Reading mutations in a nanobody against a Bdellovibrionota exonuclease domain

Target, an exonuclease domain-containing protein from Bdellovibrionota: MKYLSFDIEATGLAENDYLIEFGMVPFCSETGEIAHHLEKNWYVKCPSFEELKPRLDKWVIDHNKELIDKAHNEGEELNQFKILLETYLNDPEVTEYFQKTERNKIVLFGKSLNAIDLPFMNRDLGWNFMREHFHHQVLDLSSVVMSMCDMKLLPDSCQSGSGLMKHFKMGDVAHTALADAVNTADLYLKVMKSAKKS

Starting nanobody, numbered sequentially rather than by an antibody scheme: EVQLVESGGGLVQAGGSLRLSCAASGRTAILDVMGWFRQAPGKERTFVARIELVDGNTYYADSVKGRFTISRDNAKNTVYLQMNSLKPEDTAIYYCAAALDMKYLETAQYWGQGTQVTVSS

Predicted complex (target, then binder):
């Protein structure tokens, strides 16, 4: 089955926090292929690092300043990001890949989507946009891993994102939403391969 | 559901020490990070310390470096904050927090009820 793996970066998870990066890559669970020729990454404009700093976590300050600076200086205005994403979702190469129609919508894939990514997507793109382009069901790697642990096909330590990465010996990669979307798809393919060998 | 319960707060004289505990229960295997925040009267909650639950990496606010140590006991799903050389400005309610993603501890999904620490002159 074909999925759109995506990941976002944000300034934090509060209602007044900003989406600052969106990365995505299509992939096929049947072939195990990640469609890198269809990958995209955008930065979304946010306030300056100095304006945000009083509310940022120490870890974010130490590790994400460059990301916030890039989003502030080079990021798309939110309305322009929405236009760019819609143009991509309607691109003939993308619609042919997914066989997208009004009745066959794109299935989103990610990790912990209800807790992290979907609140931003629903807030910033809006209800009509989300229903027009995306299937009502999502594939969430956290839910897949939970089920695998219940079946004793993975150790319980895999339930955390860091624990799953460690189990499959995946190191940290470049700190971008696209890189995380690729890694999450690759993790899913590894989990599926592991389950089939059982 | 994850539940966090703090303990170990109290009254202590300046220069003294306290050890706070945060016991996690429920589906703790989903957590990537735990940490401590504090809120002084009339002020906003601020970061104190955090620990990454897989790799054990620790991070501290500048105001507590060298005086506070965060640690964990995986067998008991408990995180500790050893507070040494306490100052009156350390007086606050201390909150334990836990998150699914290391980047978002301040806006974390799980919080404890808080424990009062009072440092007298």
């Amino acid at each position: 089955m074909k999925y759109l793996s995506f990941d976002i970066e944000a300034t934090g998870l509060a209602e007044n926090d900003y989406l600052i990066e969106f990365g995505m890559v299509p992939f096929c669970s049947e072939t195990g292929e990640i469609a890198h020729h269809l990958e995209k990454n955008w930065y979304v404009k946010c306030p300056s690092f100095e304006e945000l700093k009083p509310r940022l976590d120490k870890w974010v300050i130490d590790h994400n300043k460059e990301l916030i600076d890039k989003a502030h200086n080079e990021g798309e205005e939110l309305n322009q990001f929405k236009i760019l994403l819609e143009t991509y979702l309607n691109d003939p190469e993308v619609t042919e890949y997914f066989q997208k129609t009004e009745r066959n919508k794109i299935v989103l894939f990610g990790k912990s989507l209800n807790a992290i990514d979907l609140p931003f997507m629903n807030r910033d793109l809006g209800w009509n946009f989300m229903r027009e382009h995306f299937h009502h069901q999502v594939l969430d790697l956290s839910s897949v891993v939970m089920s695998m642990c219940d079946m004793k096909l993975l150790p319980d330590s895999c339930q955390s994102g860091s624990g799953l990465m460690k189990h499959f010996k995946m190191g940290d990669v470049a700190h971008t939403a696209l890189a995380d979307a690729v890694n999450t798809a690759d993790l899913y393919l590894k989990v599926m391969k592991s389950a089939k060998k059982s | 559901e994850v539940q966090l319960v703090e303990s170990g707060g109290g009254l202590v004289q300046a220069g003294g020490s306290l050890r706070l505990s945060c016991a996690a229960s429920g589906r703790t295997a989903i957590l990537d990070v735990m940490g401590w925040f504090r809120q002084a009267p009339g002020k906003e909650r601020t970061f104190v310390a955090r620990i990454e639950l897989v790799d054990g990496n620790t991070y501290y606010a500048d105001s507590v470096k060298g005086r506070f140590t965060i640690s964990r006991d995986n067998a008991k799903n408990t995180v500790y904050l050893q507070m040494n050389s306490l100052k009156p400005e350390d007086t606050a309610i201390y909150y334990c927090a836990a998150a699914l993603d290391m980047k978002y501890l301040e806006t974390a999904q799980y919080w404890g009820q808080g424990t009062q620490v009072t440092v007298s002159s």

The site includes the target's Glu9 to Ala14, a stretch around Asp57, Lys58 and Trp59, and another around Gln159 to Ser162. The nanobody's CDR3 meets the first two, CDR1 meets the third, and CDR2 touches Trp59 and Ser162. Every structure and change in binding described here is a prediction, not a measurement. Mutations are always in the nanobody, and each design is built on and compared with the baseline, the best sequence so far.

Design 1. R50S with Y59S is predicted to impair binding severely. In the baseline, CDR2's Arg50 forms a salt bridge with the target's Asp57, and both it and Tyr59 lie against the target's Trp59. The variant has no reliable modelled pose. Serines are probably too short to cover that indole ring, though neither mutation can be blamed individually.

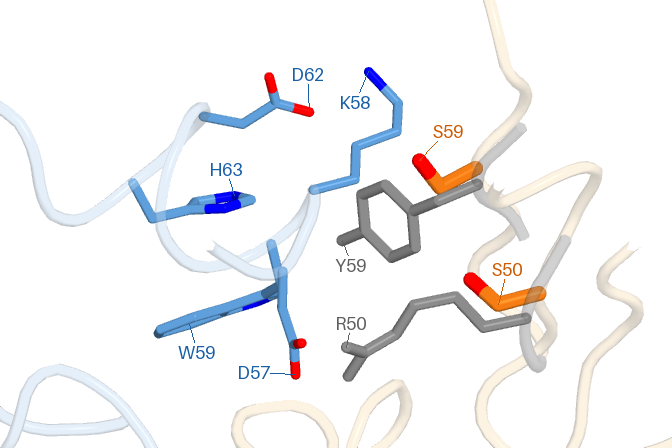
R50S and Y59S near the target's Asp57, Trp59 and His63, with old side chains gray, new ones orange and target residues blue. These views use one predicted model apiece and draw its polar contacts as dashes; the text follows the consensus of the predictions, so the two can differ.

Design 2. With I30V, D32E and E106R, the modelled interface improves. In CDR3, Glu106 sat close to the target's Asp57, like charge against like. Arg106 removes that repulsion, forms a salt bridge with the target's Asp17 and hydrogen-bonds to its Arg55 backbone. In CDR1, the longer Glu32 still bonds to the target's Ser162 and reaches the Gly161 backbone, while Val30, like the isoleucine, only grazes the surface. The charge reversal is a plausible contributor, but it is not tested alone. All three mutations enter the baseline.

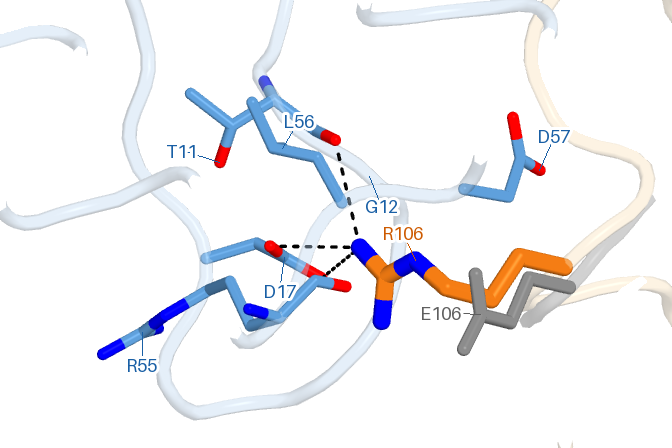
E106R beside the target's Asp17, Arg55 and Asp57.

Design 3. Y59I is predicted to strengthen binding. Tyrosine rested on the target's Trp59 and His63, whereas isoleucine rests on Trp59 and Lys58, whose long hydrocarbon stem can suit a nonpolar neighbour. The nanobody's Leu105 and Arg106 also gain backbone hydrogen bonds to the target's Asp57, suggesting that CDR3 settles differently. Ile59 is carried forward.

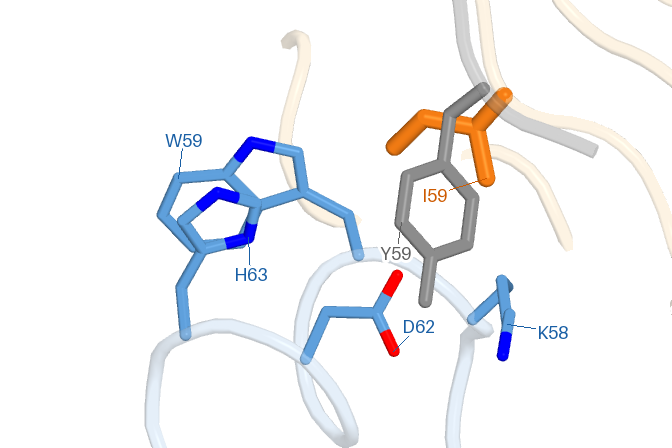
Y59I among the target's Lys58, Trp59 and His63.

Design 4. The R50M variant is expected to be a weaker binder. By now Arg50 only lies against the target's Trp59, and methionine does likewise, but the nanobody's Tyr104 loses its packing on the target's Ala10. Losing a positive charge beside an aromatic ring may matter in this setting, although the contacts give no clear explanation. The baseline stands.

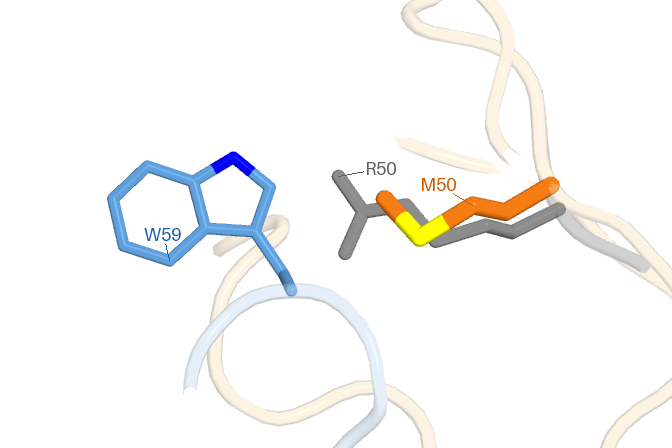
R50M next to the target's Trp59.

Design 5. K103S with L105Y is predicted to be very damaging. In CDR3, Lys103 pairs its charge with the target's Glu9 and packs against Trp59, while Leu105 makes a backbone hydrogen bond to the target's Asp57. No dependable pose emerges. Serine lacks lysine's reach and charge, and tyrosine adds bulk, so either could be responsible. Both are discarded.

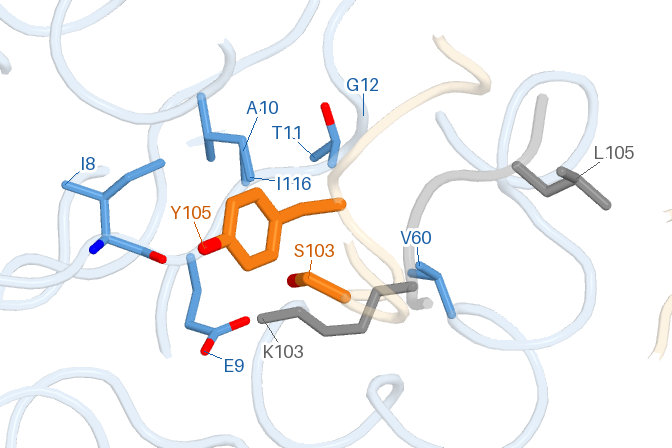
K103S and L105Y, overlaid on the earlier design's pose, near the target's Glu9, Ala10 and Val60.

Design 6. R50G with I59Y is predicted to improve binding. Gly50 gives up steady contact with the target, and the restored Tyr59 covers the target's Lys58 and Trp59. The nanobody's Glu52 now hydrogen-bonds to Trp59, and its Ala29 and Val30 gain packing on the target's Asp156 and Gln159, respectively, though CDR3 loses some contact with Ala10 and Leu13. This sequence differs from design 2 only at position 50, so glycine is favored over arginine when Tyr59 is present. Perhaps it frees room around the target's tryptophan. This becomes the baseline.

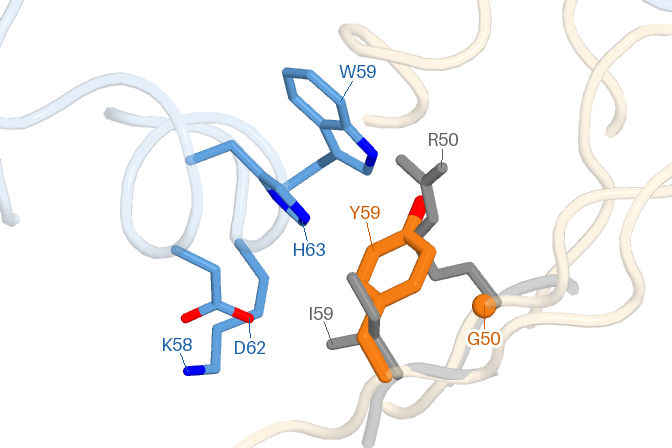
R50G and I59Y by the target's Lys58 and Trp59.

Design 7. On introducing Y59D, the modelled interface deteriorates sharply. Aspartate forms a salt bridge with the target's Lys58, but it approaches the target's like-charged Asp62 and leaves the packing on Trp59 behind. The nanobody's Glu52 also loses its bond to that ring. The new ion pair apparently cannot repay these costs, and Tyr59 stays.

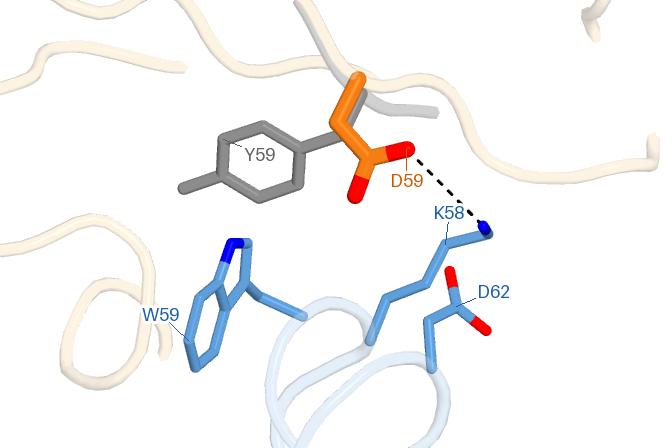
Y59D near the target's Lys58, Trp59 and Asp62.

Design 8. Together, A29T, L31Y and Y59H are predicted to weaken binding greatly. In the baseline, Ala29 fits against the target's Asp156 and Gln159 and bonds backbone to backbone with Ser160, which Leu31 merely brushes. The variant's placement is uncertain. Larger residues might crowd CDR1, or histidine might cover the target's Trp59 poorly, but these effects cannot be separated. None is kept.

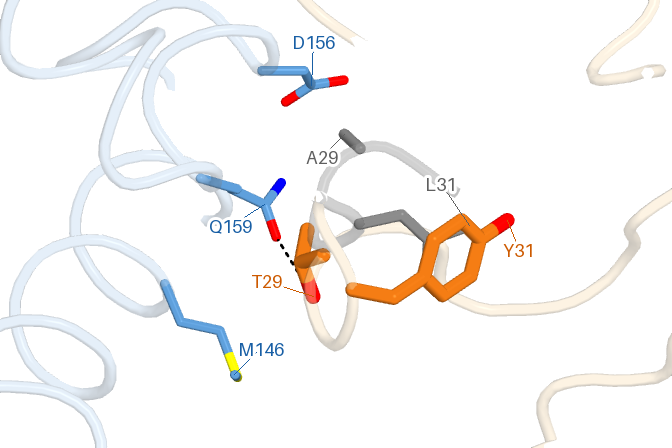
A29T and L31Y near the target's Met146, Asp156 and Gln159.

Design 9. M102G with Y104D is expected to give a much weaker binder. Gly102 loses methionine's contact with the target's Trp59. Tyr104 lay across the target's Gly12, Leu13 and Val60 and hydrogen-bonded to the Ala10 backbone. Asp104 touches Leu13 and bonds to its backbone, but sits near the target's acidic Asp17 and Asp57. Lost packing and charge repulsion probably both count, and the baseline is unchanged.

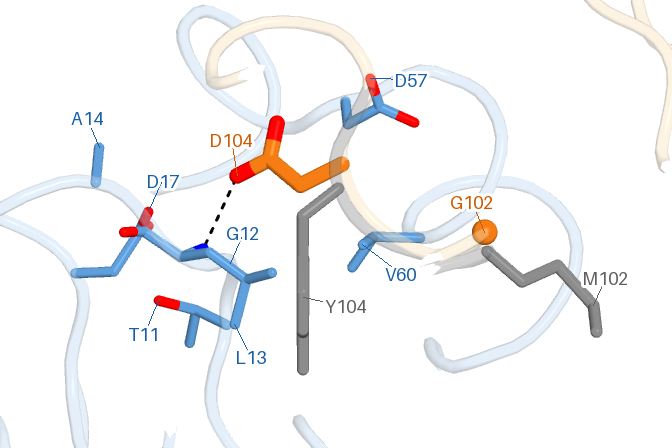
M102G and Y104D, with the target's Leu13, Asp17, Asp57 and Val60.

Design 10. L105F is predicted to impair binding heavily. Leucine's backbone hydrogen bond to the target's Asp57 disappears, and phenylalanine scarcely touches that residue. The nanobody's Arg106 gains salt bridges to the target's Asp17 and Asp57, yet its Glu52 and Tyr59 lose contacts with Trp59 and Lys58, respectively. The ring may shift the loop, showing how a side chain can matter even where the contact is through the backbone. Leu105 remains.

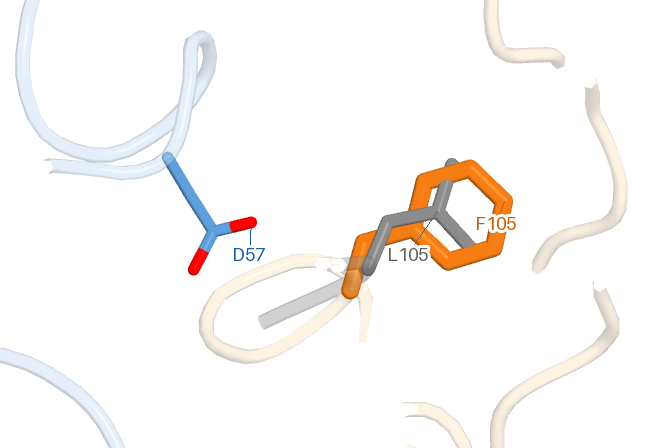
L105F beside the target's Asp57.

Design 11. L31S with K103Y is predicted to be highly damaging. The nanobody cannot be placed with confidence. Tyrosine cannot reproduce Lys103's salt bridge with the target's Glu9, which makes it the likelier cause. Leu31 has little target contact but could help shape CDR1, so it cannot be ruled out. Neither mutation is retained.

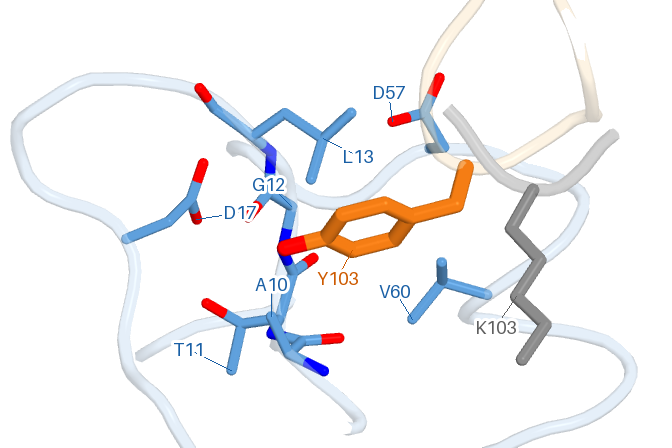
K103Y, overlaid on the earlier design's pose, near the target's Ala10, Leu13 and Val60.

Design 12. E32D with K103R is predicted to be tolerated, leaving binding about the same. Asp32 keeps the hydrogen bonds to the target's Ser162 but loses contact with Ser160 and Gly161. Arg103 preserves the Glu9 salt bridge and Trp59 packing, and also touches the target's His175. Conserving each charge seems sufficient, although a gain could be masking a loss. The baseline is kept.

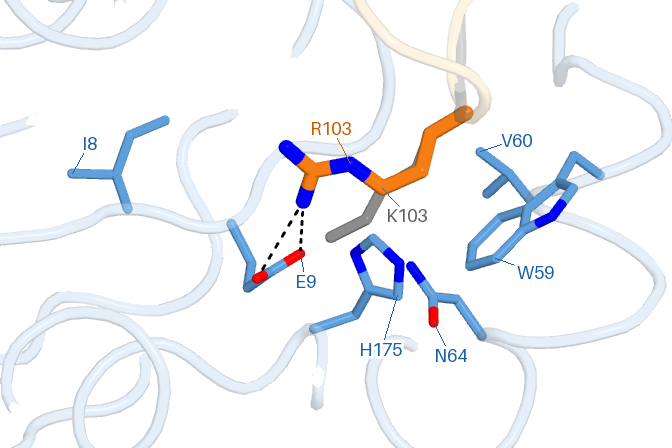
K103R among the target's Glu9, Trp59 and His175.

Design 13. Y59F is predicted to weaken binding markedly. Phenylalanine lacks only the hydroxyl and still lies on the target's Lys58 and Trp59. Further away, CDR3 loses packing on the target's Ile116, Val60 and Asp57, while gaining contacts with Ala10 and Asp17. The local contacts do not explain so large an effect, and Ile59 managed without a hydroxyl when Arg50 was present. Tyrosine stays.

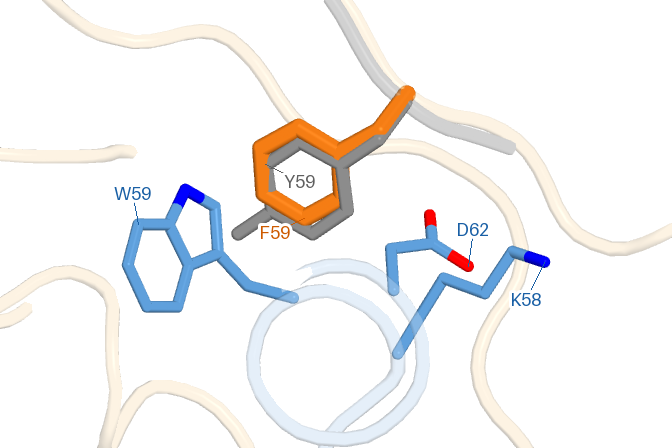
Y59F against the target's Lys58 and Trp59.

Design 14. With A29S, Y104Q and R106D, the modelled interface deteriorates badly. Ser29 hydrogen-bonds to the target's Gln159 but loses the backbone bond to Ser160. Gln104 retains only the packing on the target's Leu13. Asp106 loses contact with the target's Arg55 and puts negative charge back beside Asp57, while the neighbouring Thr107 comes off Leu13 and Ala14. Any of these could contribute, and all three mutations are dropped.

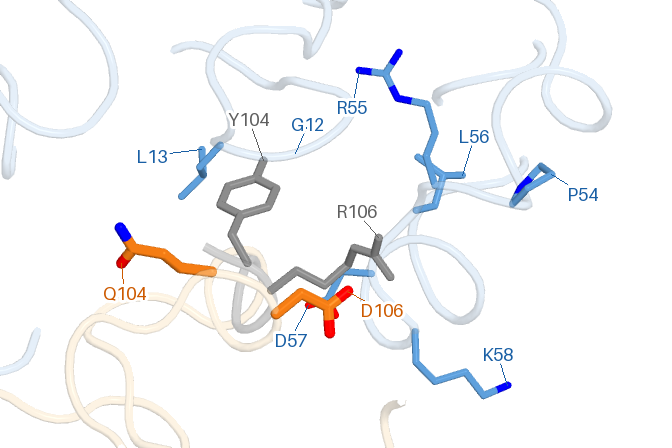
Y104Q and R106D near the target's Leu13, Arg55 and Asp57.

Design 15. The combination of R27Y, E52S and L105N is expected to be a far weaker binder. In the baseline, Arg27 only skims the target's Met146, Glu52 hydrogen-bonds to Trp59, and Leu105 bonds through its backbone to Asp57. No trustworthy pose is found. Serine may be too short to replace Glu52, and asparagine may reshape CDR3, but the cause is unresolved. The baseline holds.

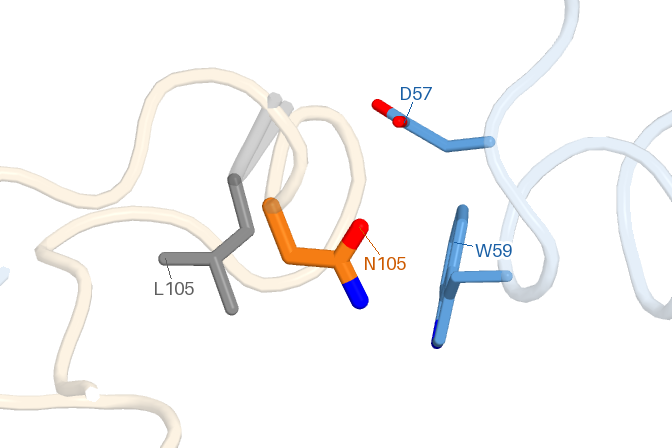
L105N near the target's Asp57 and Trp59.

Design 6 is the best overall. It carries I30V, D32E, R50G and E106R, with position 59 back at its original tyrosine. Its interface is modelled with confidence, and it is predicted to bind far better than the starting nanobody.

Final sequence: EVQLVESGGGLVQAGGSLRLSCAASGRTAVLEVMGWFRQAPGKERTFVAGIELVDGNTYYADSVKGRFTISRDNAKNTVYLQMNSLKPEDTAIYYCAAALDMKYLRTAQYWGQGTQVTVSS

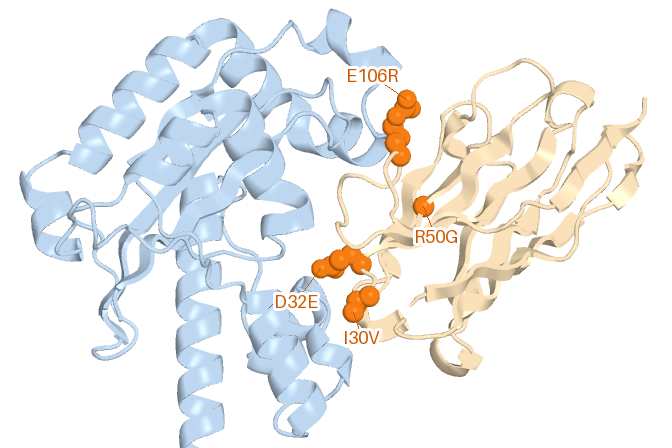
The final complex, with the target pale blue, the nanobody pale orange and side chains that differ from the start as orange spheres.

The predictions favor a binder that surrounds the target's Trp59, here through packing by Tyr59, Met102 and Lys103 and a hydrogen bond from Glu52. Glycine at nanobody position 50 works well with Tyr59, while isoleucine at 59 is favorable alongside Arg50. With Gly50 in place, both aspartate and phenylalanine at 59 are best avoided.

In CDR3, the models favor a long positive side chain at 103 for the target's Glu9, tyrosine at 104 across its Gly12, Leu13 and Val60, leucine rather than phenylalanine at 105, and arginine at 106 by its Arg55 and Asp57. Acidic residues at 104 or 106 meet like charge and appear unfavorable. In CDR1, the favored pattern is a small Ala29 bonding to the target's Ser160 backbone and glutamate or aspartate at 32 bonding to Ser162. Apart from position 105, these loop preferences rest on combined mutations and are less certain. Throughout, a new salt bridge is not enough to improve predicted binding when packing and hydrogen bonds are lost with it.